Designing a small helical binder for an acyl carrier protein

The target was an acyl carrier protein from Bacillota, a member of the family of small proteins that carry growing acyl chains between enzymes.

Target sequence: MQTAYENEIKERVIEVVKRNSMFNAENVSESSNIRRDHGIDSIKMVELVVDLEDEFDIEVDSCSLSFENFSTVELIIRYVIGKAGNGGEA

The starting binder was a minibinder of 94 residues: SDEELERELRREARKIIRQLKKLLVKRRDYRRQLAELEASADGVGAGGPGFAATRAHLIRSIAKIEIILAELSRELDEVMEELAEVRERRRRQQ

The predicted pose of the binder on its target:
């Protein structure tokens, strides 16, 4: 069951992904594959990470960064929720 | 082995990503400085010699970073393609 807090994070992540999309930005959803569906290649994904860090005031450790964790919007949302819930724990 | 190759490719990708992230943050900082500089010029009398020199420095710094970003992005794409091939090969061996 998603909370109002988690729904807010979902909406904010979707907006960040839309800003970084090369095409089809209006159709960004949780199920989206960011490379296939929105043209977010390797450099755009790193740009997306920087935007997420700024939006949520979190630090994405490059050792923790995995393209598996960032392949879909759903995975990105889960990652952000986990980091925000831990209060930026190192 | 394919397990070790995958591990080495992931290590290589992470090194490139660290470099990209540092440069993207630096570009963001320069872009912010440039925007602040230009916003003050829109207000009052900030178009002196110091303004032009500072603006030129920021523009050049951003351009240099973008050249490096392009090369690192190409390198990352190559590593990610190799990684995808190794992972597909391992999956088929399952």

The site on the target comprised Ile43, Val46, Glu47, Val50, Glu53, Asp54 and Ser62 in helices, together with Ser42, Val60, Leu65, Phe67 and Glu68 in loops. It thus mixed hydrophobic surface with acidic side chains, and the binder faced it with two helices. All structures and outcomes described here were computed, with each modelled complex judged at its interface, and none was measured. Each trial altered the best design so far, called the current lead, and was compared with it.

In the first trial, the Ser40Gly variant was predicted to bind about as tightly as the starting design. Position 40, in the binder's first helix, had no steady contact with the target as either serine or glycine. Binder Leu69 newly packed against the target's Ile43, but without evident benefit, and the change was not kept.

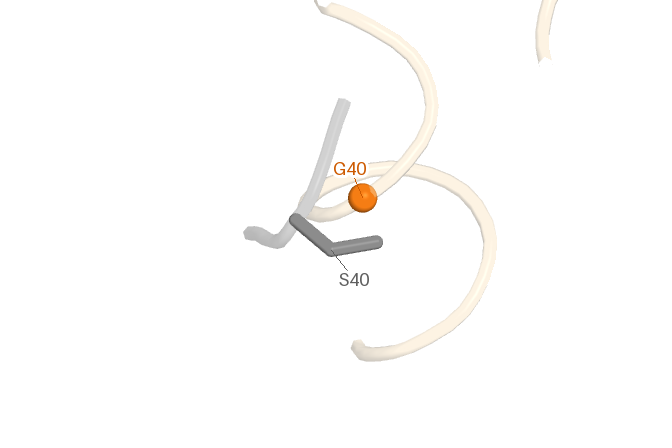
Ser40Gly is shown with the old side chain in gray and the new in orange; target residues, blue in these close-ups, are too distant to appear here. These views use one predicted model apiece and draw its polar contacts as dashes; the description keeps to bonds found in a majority of the models.

Incorporating Lys21Met/Leu24Asn/Arg87Lys was expected to reduce affinity sharply, and the variant could not be placed reliably on the target. In the first helix, Lys21 had formed a salt bridge with the target's Glu53 and a hydrogen bond to its Val60 backbone, while Leu24 had rested on its Val46, Glu47 and Val50. Arg87, in the second helix, had paired with the target's Glu68. Methionine lacks lysine's charge and asparagine is poorly suited to hydrophobic packing, so either could have been responsible.

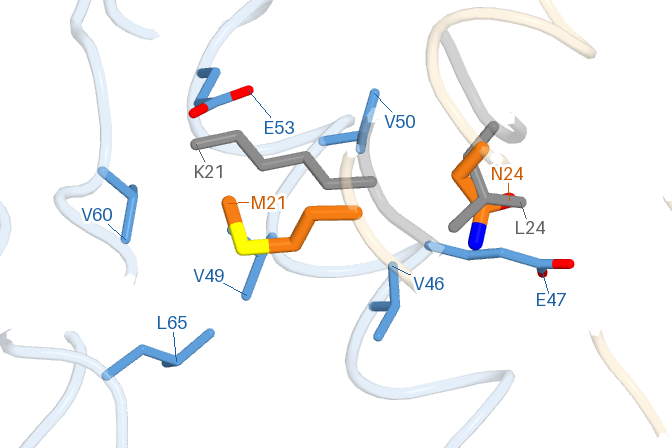
Lys21Met and Leu24Asn are shown with the target's Val46, Glu47, Val50, Glu53 and Val60.

When it came to Lys21Asn/Arg27His, predicted binding became much worse, again with no dependable model of the complex. Binder Lys21 and Arg27 had formed salt bridges with the target's Glu53 and Glu47, respectively. Both replacements are shorter and largely uncharged, so both pairings were probably lost.

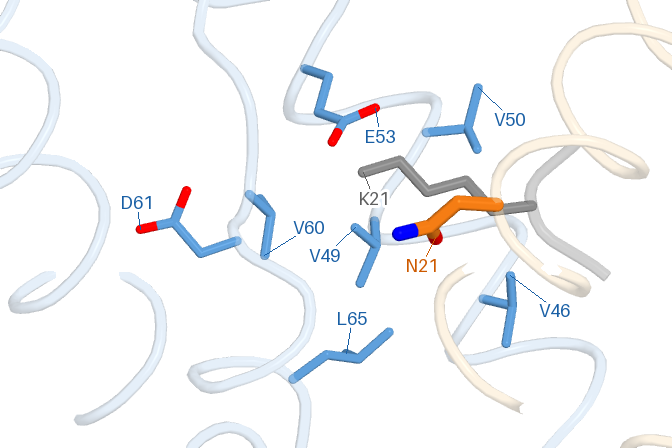
Lys21Asn is shown with the target's Val46, Val50, Glu53 and Val60.

With Leu24Glu/Ser73Leu in place, the target was predicted to be engaged less well, and the binder's position was uncertain. Glutamate would have put a negative charge where Leu24 had lain against the target's two valines and acidic Glu47. That was a plausible cause, although enlarging Ser73, which met the target's Ile43 from the second helix, may also have contributed.

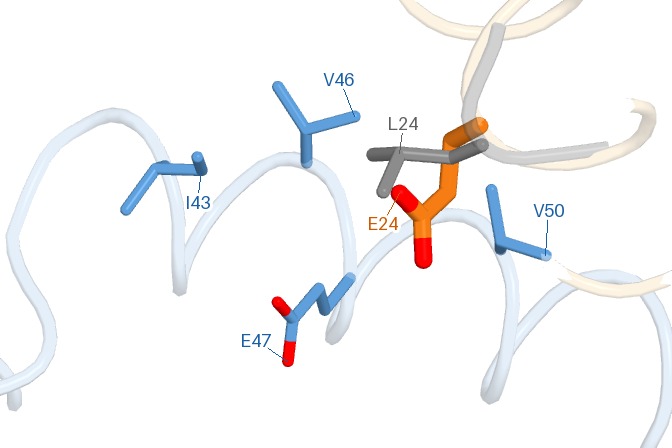
Leu24Glu is shown with the target's Ile43, Val46, Glu47 and Val50.

The Arg14Leu/Leu24Phe variant was predicted to bind about as well as the current lead. Leu14, in the first helix, touched the target's Ser62 as well as the Cys63 that arginine had reached, and Phe24 kept leucine's partners. Binder Lys21 gained contact with the target's Val50, but Ile17 lost its packing on the target's Leu65 and Asp77 its hydrogen bond to the target's Ser42. Gains and losses may have cancelled, and the starting design remained the lead.

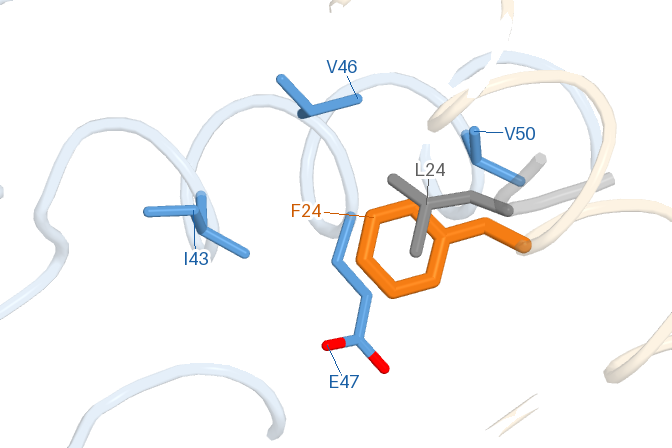
Leu24Phe is shown with the target's Ile43, Val46, Glu47 and Val50.

Incorporating Arg14Gln/Arg87Lys was expected to boost affinity. Gln14 only grazed the target's Ser62 and Cys63, whereas arginine had packed on Cys63. Lys87 preserved the salt bridge to the target's Glu68 without arginine's additional packing. These lighter contacts did not explain the gain, and neither change could be credited alone. Both were carried forward in the new lead.

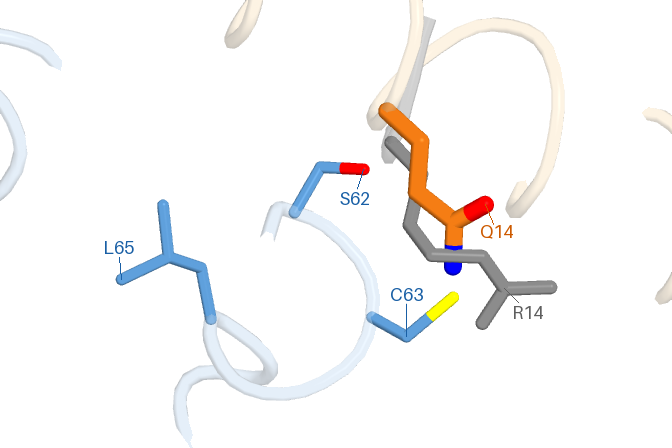
Arg14Gln is shown with the target's Ser62, Cys63 and Leu65.

For Arg10Lys/Leu20Met/Arg28Lys, all in the first helix, predicted binding got worse. Lys10 lost a marginal contact with the target's Glu68, and Met20 packed on its Ile43 and Val46 as leucine had. In the current lead, Arg28 lay against the target's Val50 and paired with both Asp51 and Asp54, but lysine retained only the bridge to Asp54. Binder Leu24 and Val25 also came away from Val50, and Lys21 lost its hydrogen bond to the target's backbone, suggesting a general loosening of this helix.

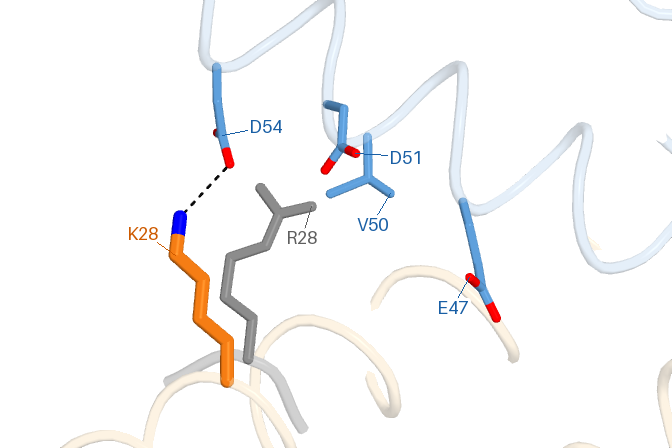
Arg28Lys is shown with the target's Val50, Asp51 and Asp54.

With Val25Ala in place, the target was predicted to be engaged far less well, and no reliable bound arrangement emerged. Binder Val25 had packed against the target's Val50. Since this was the only change, the result suggested that the small hydrophobic contact mattered greatly and that alanine was too short to supply it.

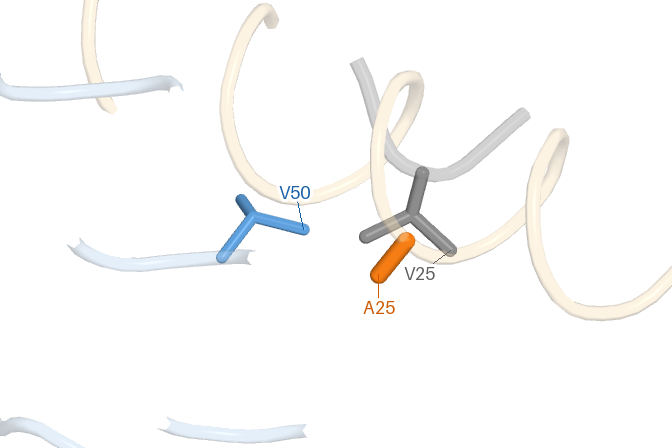
Val25Ala is shown with the target's Val50.

The Leu20Tyr/Met80Trp variant was predicted to bind much less tightly than the current lead, and its placement was unreliable. Binder Leu20 had rested on the target's Ile43 and Val46, and Met80, in the second helix, on its Phe67. Large, rigid rings may not have fitted these spaces, although the trial could not show which was at fault.

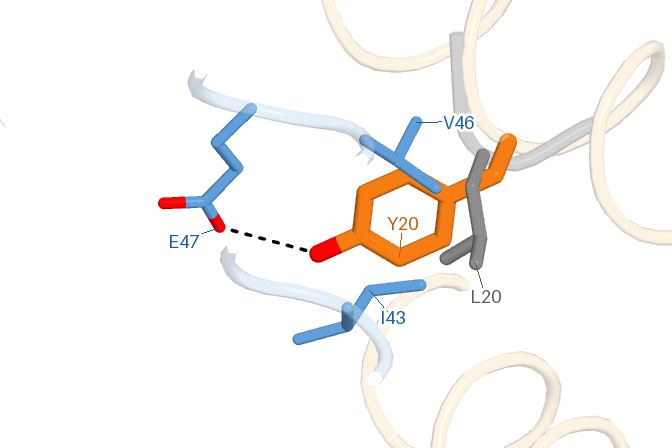
Leu20Tyr is shown with the target's Ile43, Val46 and Glu47.

Incorporating Lys21Phe/Arg28Tyr was expected to reduce affinity greatly, and no convincing complex was obtained. Aromatic rings could not reproduce the salt bridges from binder Lys21 to the target's Glu53 or from Arg28 to its Asp51 and Asp54. Every replacement of Lys21 had now accompanied a large predicted loss, though always alongside other changes.

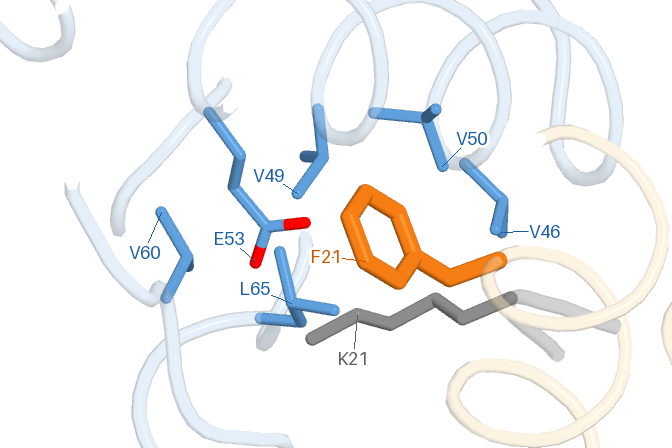
Lys21Phe is shown with the variant laid onto the earlier design's pose, near the target's Val50, Glu53 and Val60.

As for Leu20Ala/Arg28Leu/Arg32Lys, predicted binding got better. Ala20 only brushed the target's Ile43 and Val46, while binder Leu76 gained contact with Ile43. Leu28 gave up arginine's salt bridges and packed against the target's Asp54, with which Lys32 paired as Arg32 had done. Smaller side chains may have let the helices settle more comfortably, and a charge at position 28 was evidently dispensable in this combination. All three changes passed into the new lead, their separate effects unknown.

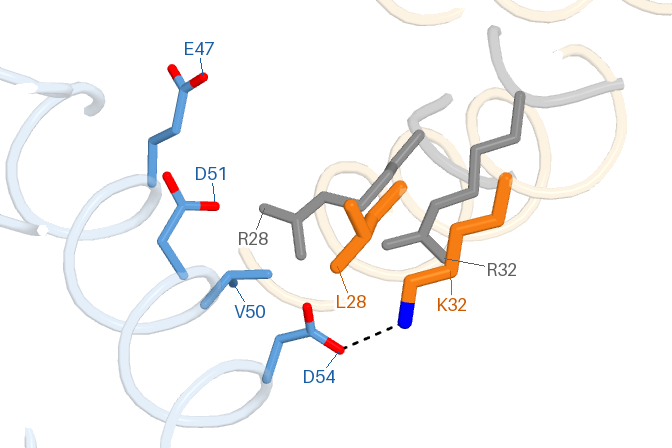
Arg28Leu and Arg32Lys are shown with the target's Val50, Asp51 and Asp54.

With Lys87Glu in place, the target was predicted to be engaged about as well as before. The salt bridge to the target's Glu68 disappeared, while binder Arg18 gained contact with its Ser62. Tolerance of a charge reversal suggested that this bridge, near the binder's end, contributed little. The lead kept Lys87.

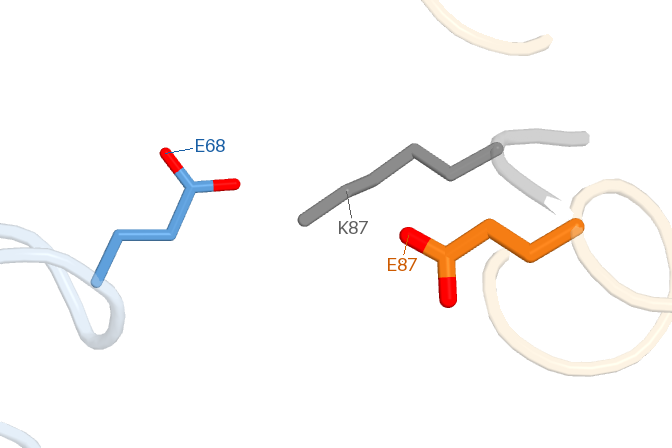
Lys87Glu is shown with the target's Glu68.

The Leu24Phe variant was predicted to bind more tightly than the current lead. Leucine had by now been packing only on the target's Val46 and Glu47, whereas the broader ring also covered Ile43 and Val50. Binder Ala20 settled against Ile43 too, and Arg18 against the target's Ser62. The same change had brought no net gain when combined with Arg14Leu in the starting design. The smaller Ala20, one helical turn away, may have made room for the ring, although the backgrounds differed elsewhere as well. This variant became the lead.

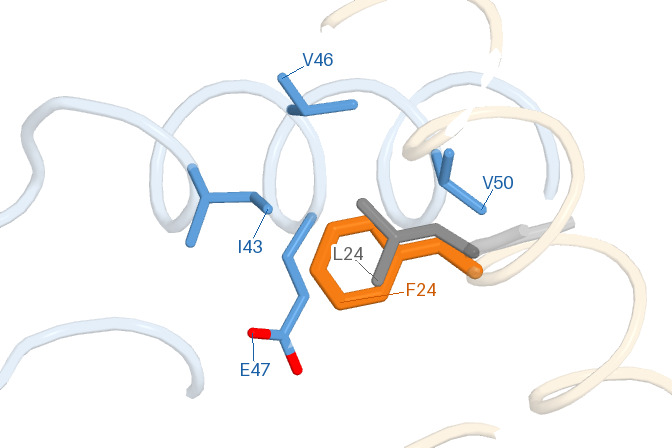
Leu24Phe is shown with the target's Ile43, Val46, Glu47 and Val50.

Incorporating Ser73Gly was expected to leave affinity essentially unaltered. Glycine scarcely reached the target's Ile43, on which serine had packed, but binder Ala20, Phe24 and Leu76 still covered that residue, which may explain the tolerance. The change was not adopted.

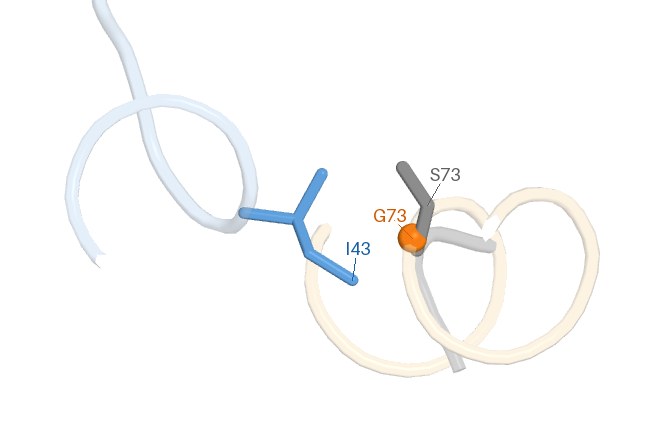
Ser73Gly is shown with the target's Ile43.

When Val25Ala was made in this lead, predicted binding became far worse. Alanine made no steady contact with the target's Val50. Binder Lys21 also lost its hydrogen bond to the target's Val60 backbone, and Arg18 and Ala20 lost their packing, with only a new contact from Leu72 to the target's Ile43 in return. Large losses in two backgrounds suggested that Val25 helped seat the whole first helix.

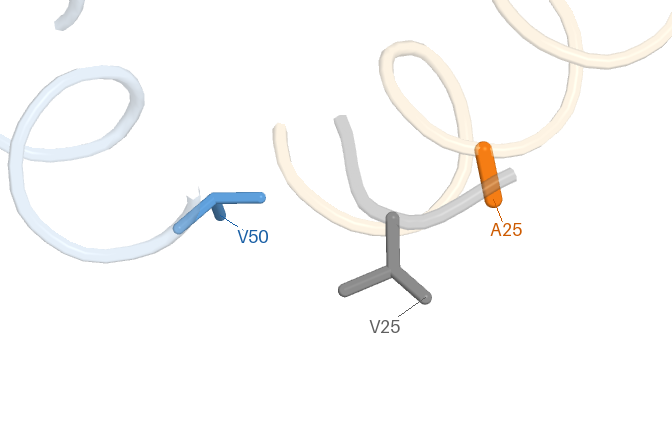
Val25Ala is shown with the target's Val50.

With Ile17Val/Arg27Lys/Ser73Leu in place, the target was predicted to be engaged much less well. The shorter Val17 hardly reached the target's Val46 and Leu65, against which isoleucine had packed. Lys27 kept the bridge to the target's Glu47 and Leu73 still met its Ile43, but binder Arg18, Ala20 and Leu76 lost packing contacts. A gap at position 17 or crowding at position 73 could each have been responsible.

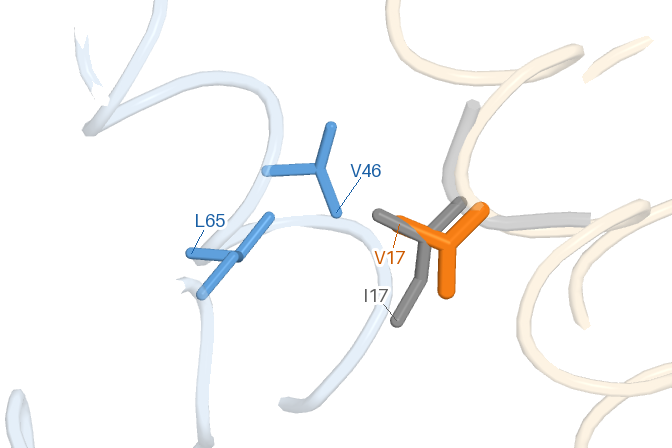
Ile17Val is shown with the target's Val46 and Leu65.

The Ile67Pro variant was predicted to bind about as tightly as the current lead. Neither residue at this position in the binder's second helix made steady contact with the target. Proline tends to disrupt helices, however, and an assessment of the interface may miss a cost to folding. The change was not kept.

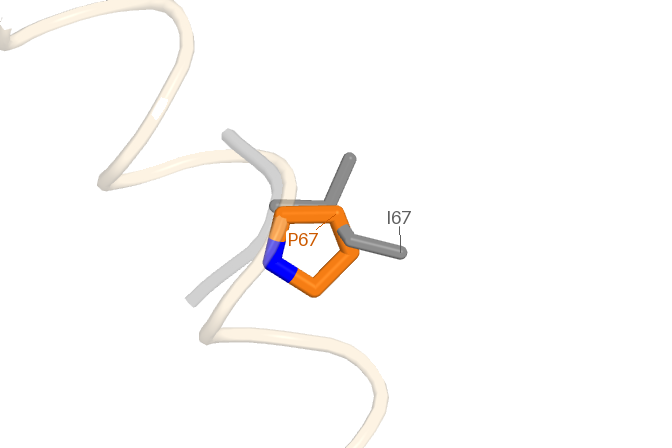
Ile67Pro is shown with no target residue close enough to be drawn.

Incorporating Leu28Pro was expected to reduce affinity. Proline lost leucine's packing against the target's Asp54, binder Lys32 lost its bridge to the same residue, and Val25 separated from the target's Val50. Lacking a backbone amide hydrogen, proline probably distorted the helix where it carried these contacts. New packing by binder Gln14 and Lys21 did not compensate.

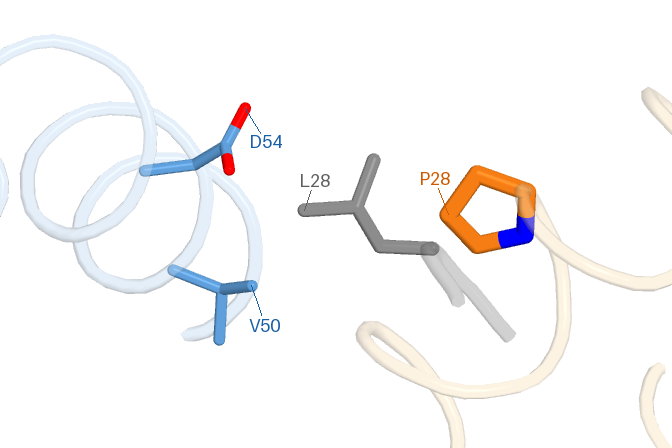
Leu28Pro is shown with the target's Val50 and Asp54.

In the case of Arg27Leu, predicted binding got worse. Leucine made no steady contact with the target, whereas arginine had formed a salt bridge with its Glu47. Binder Arg31, one turn along, took up that pairing, but the loss suggested that the charge was better supplied from position 27.

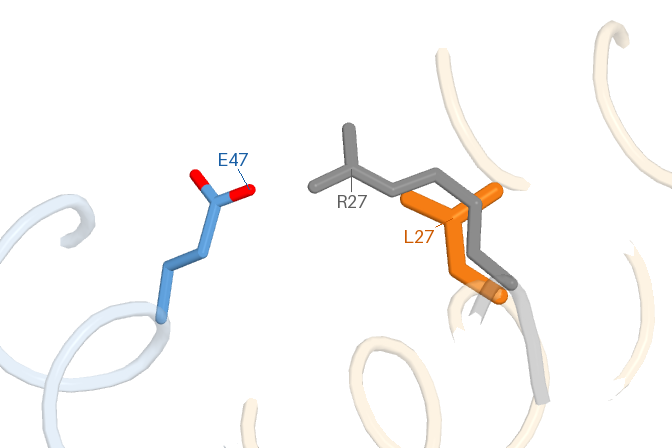
Arg27Leu is shown with the target's Glu47.

The best design overall was therefore the lead established in the thirteenth trial, carrying Arg14Gln/Leu20Ala/Leu24Phe/Arg28Leu/Arg32Lys/Arg87Lys. Its interface was modelled with confidence, and it was predicted to bind far better than the starting design.

Final sequence: SDEELERELRREAQKIIRQAKKLFVKRLDYRKQLAELEASADGVGAGGPGFAATRAHLIRSIAKIEIILAELSRELDEVMEELAEVKERRRRQQ

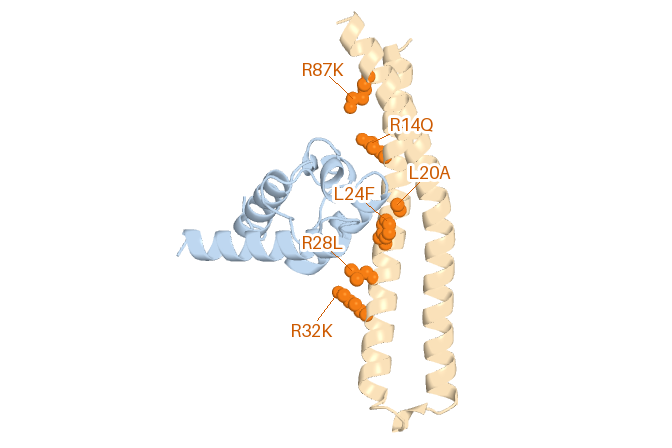
The final complex is shown with the target in pale blue, the binder in pale orange and the side chains that differ from the start as orange spheres.

For this target, the predictions favored a closely fitted hydrophobic face on the binder's first helix. The clearest evidence supported valine at position 25 against the target's Val50, and phenylalanine at 24, alongside a small Ala20, spanning the target's Ile43, Val46, Glu47 and Val50. Ile17 against the target's Val46 and Leu65 also appeared worth keeping. Around this face, they favored long, positively charged side chains: Arg27 for the target's Glu47 and, on less direct evidence, Lys21 for its Glu53 and Val60 backbone. Binder Leu28 and Lys32 met the target's Asp54. On the second helix, Leu76, Asp77 and Met80 contacted the target's Ser42, Ile43 and Phe67, although none was tested alone, while position 73 tolerated glycine and position 87 a reversed charge.

The predictions disfavored shortening Val25, replacing Arg27 with leucine and placing proline at position 28. With less certainty, because the changes came in groups, they also argued against replacing Lys21, shortening Ile17, polar or acidic residues at 24, leucine at 73, and bulky aromatic rings at 20 and 80.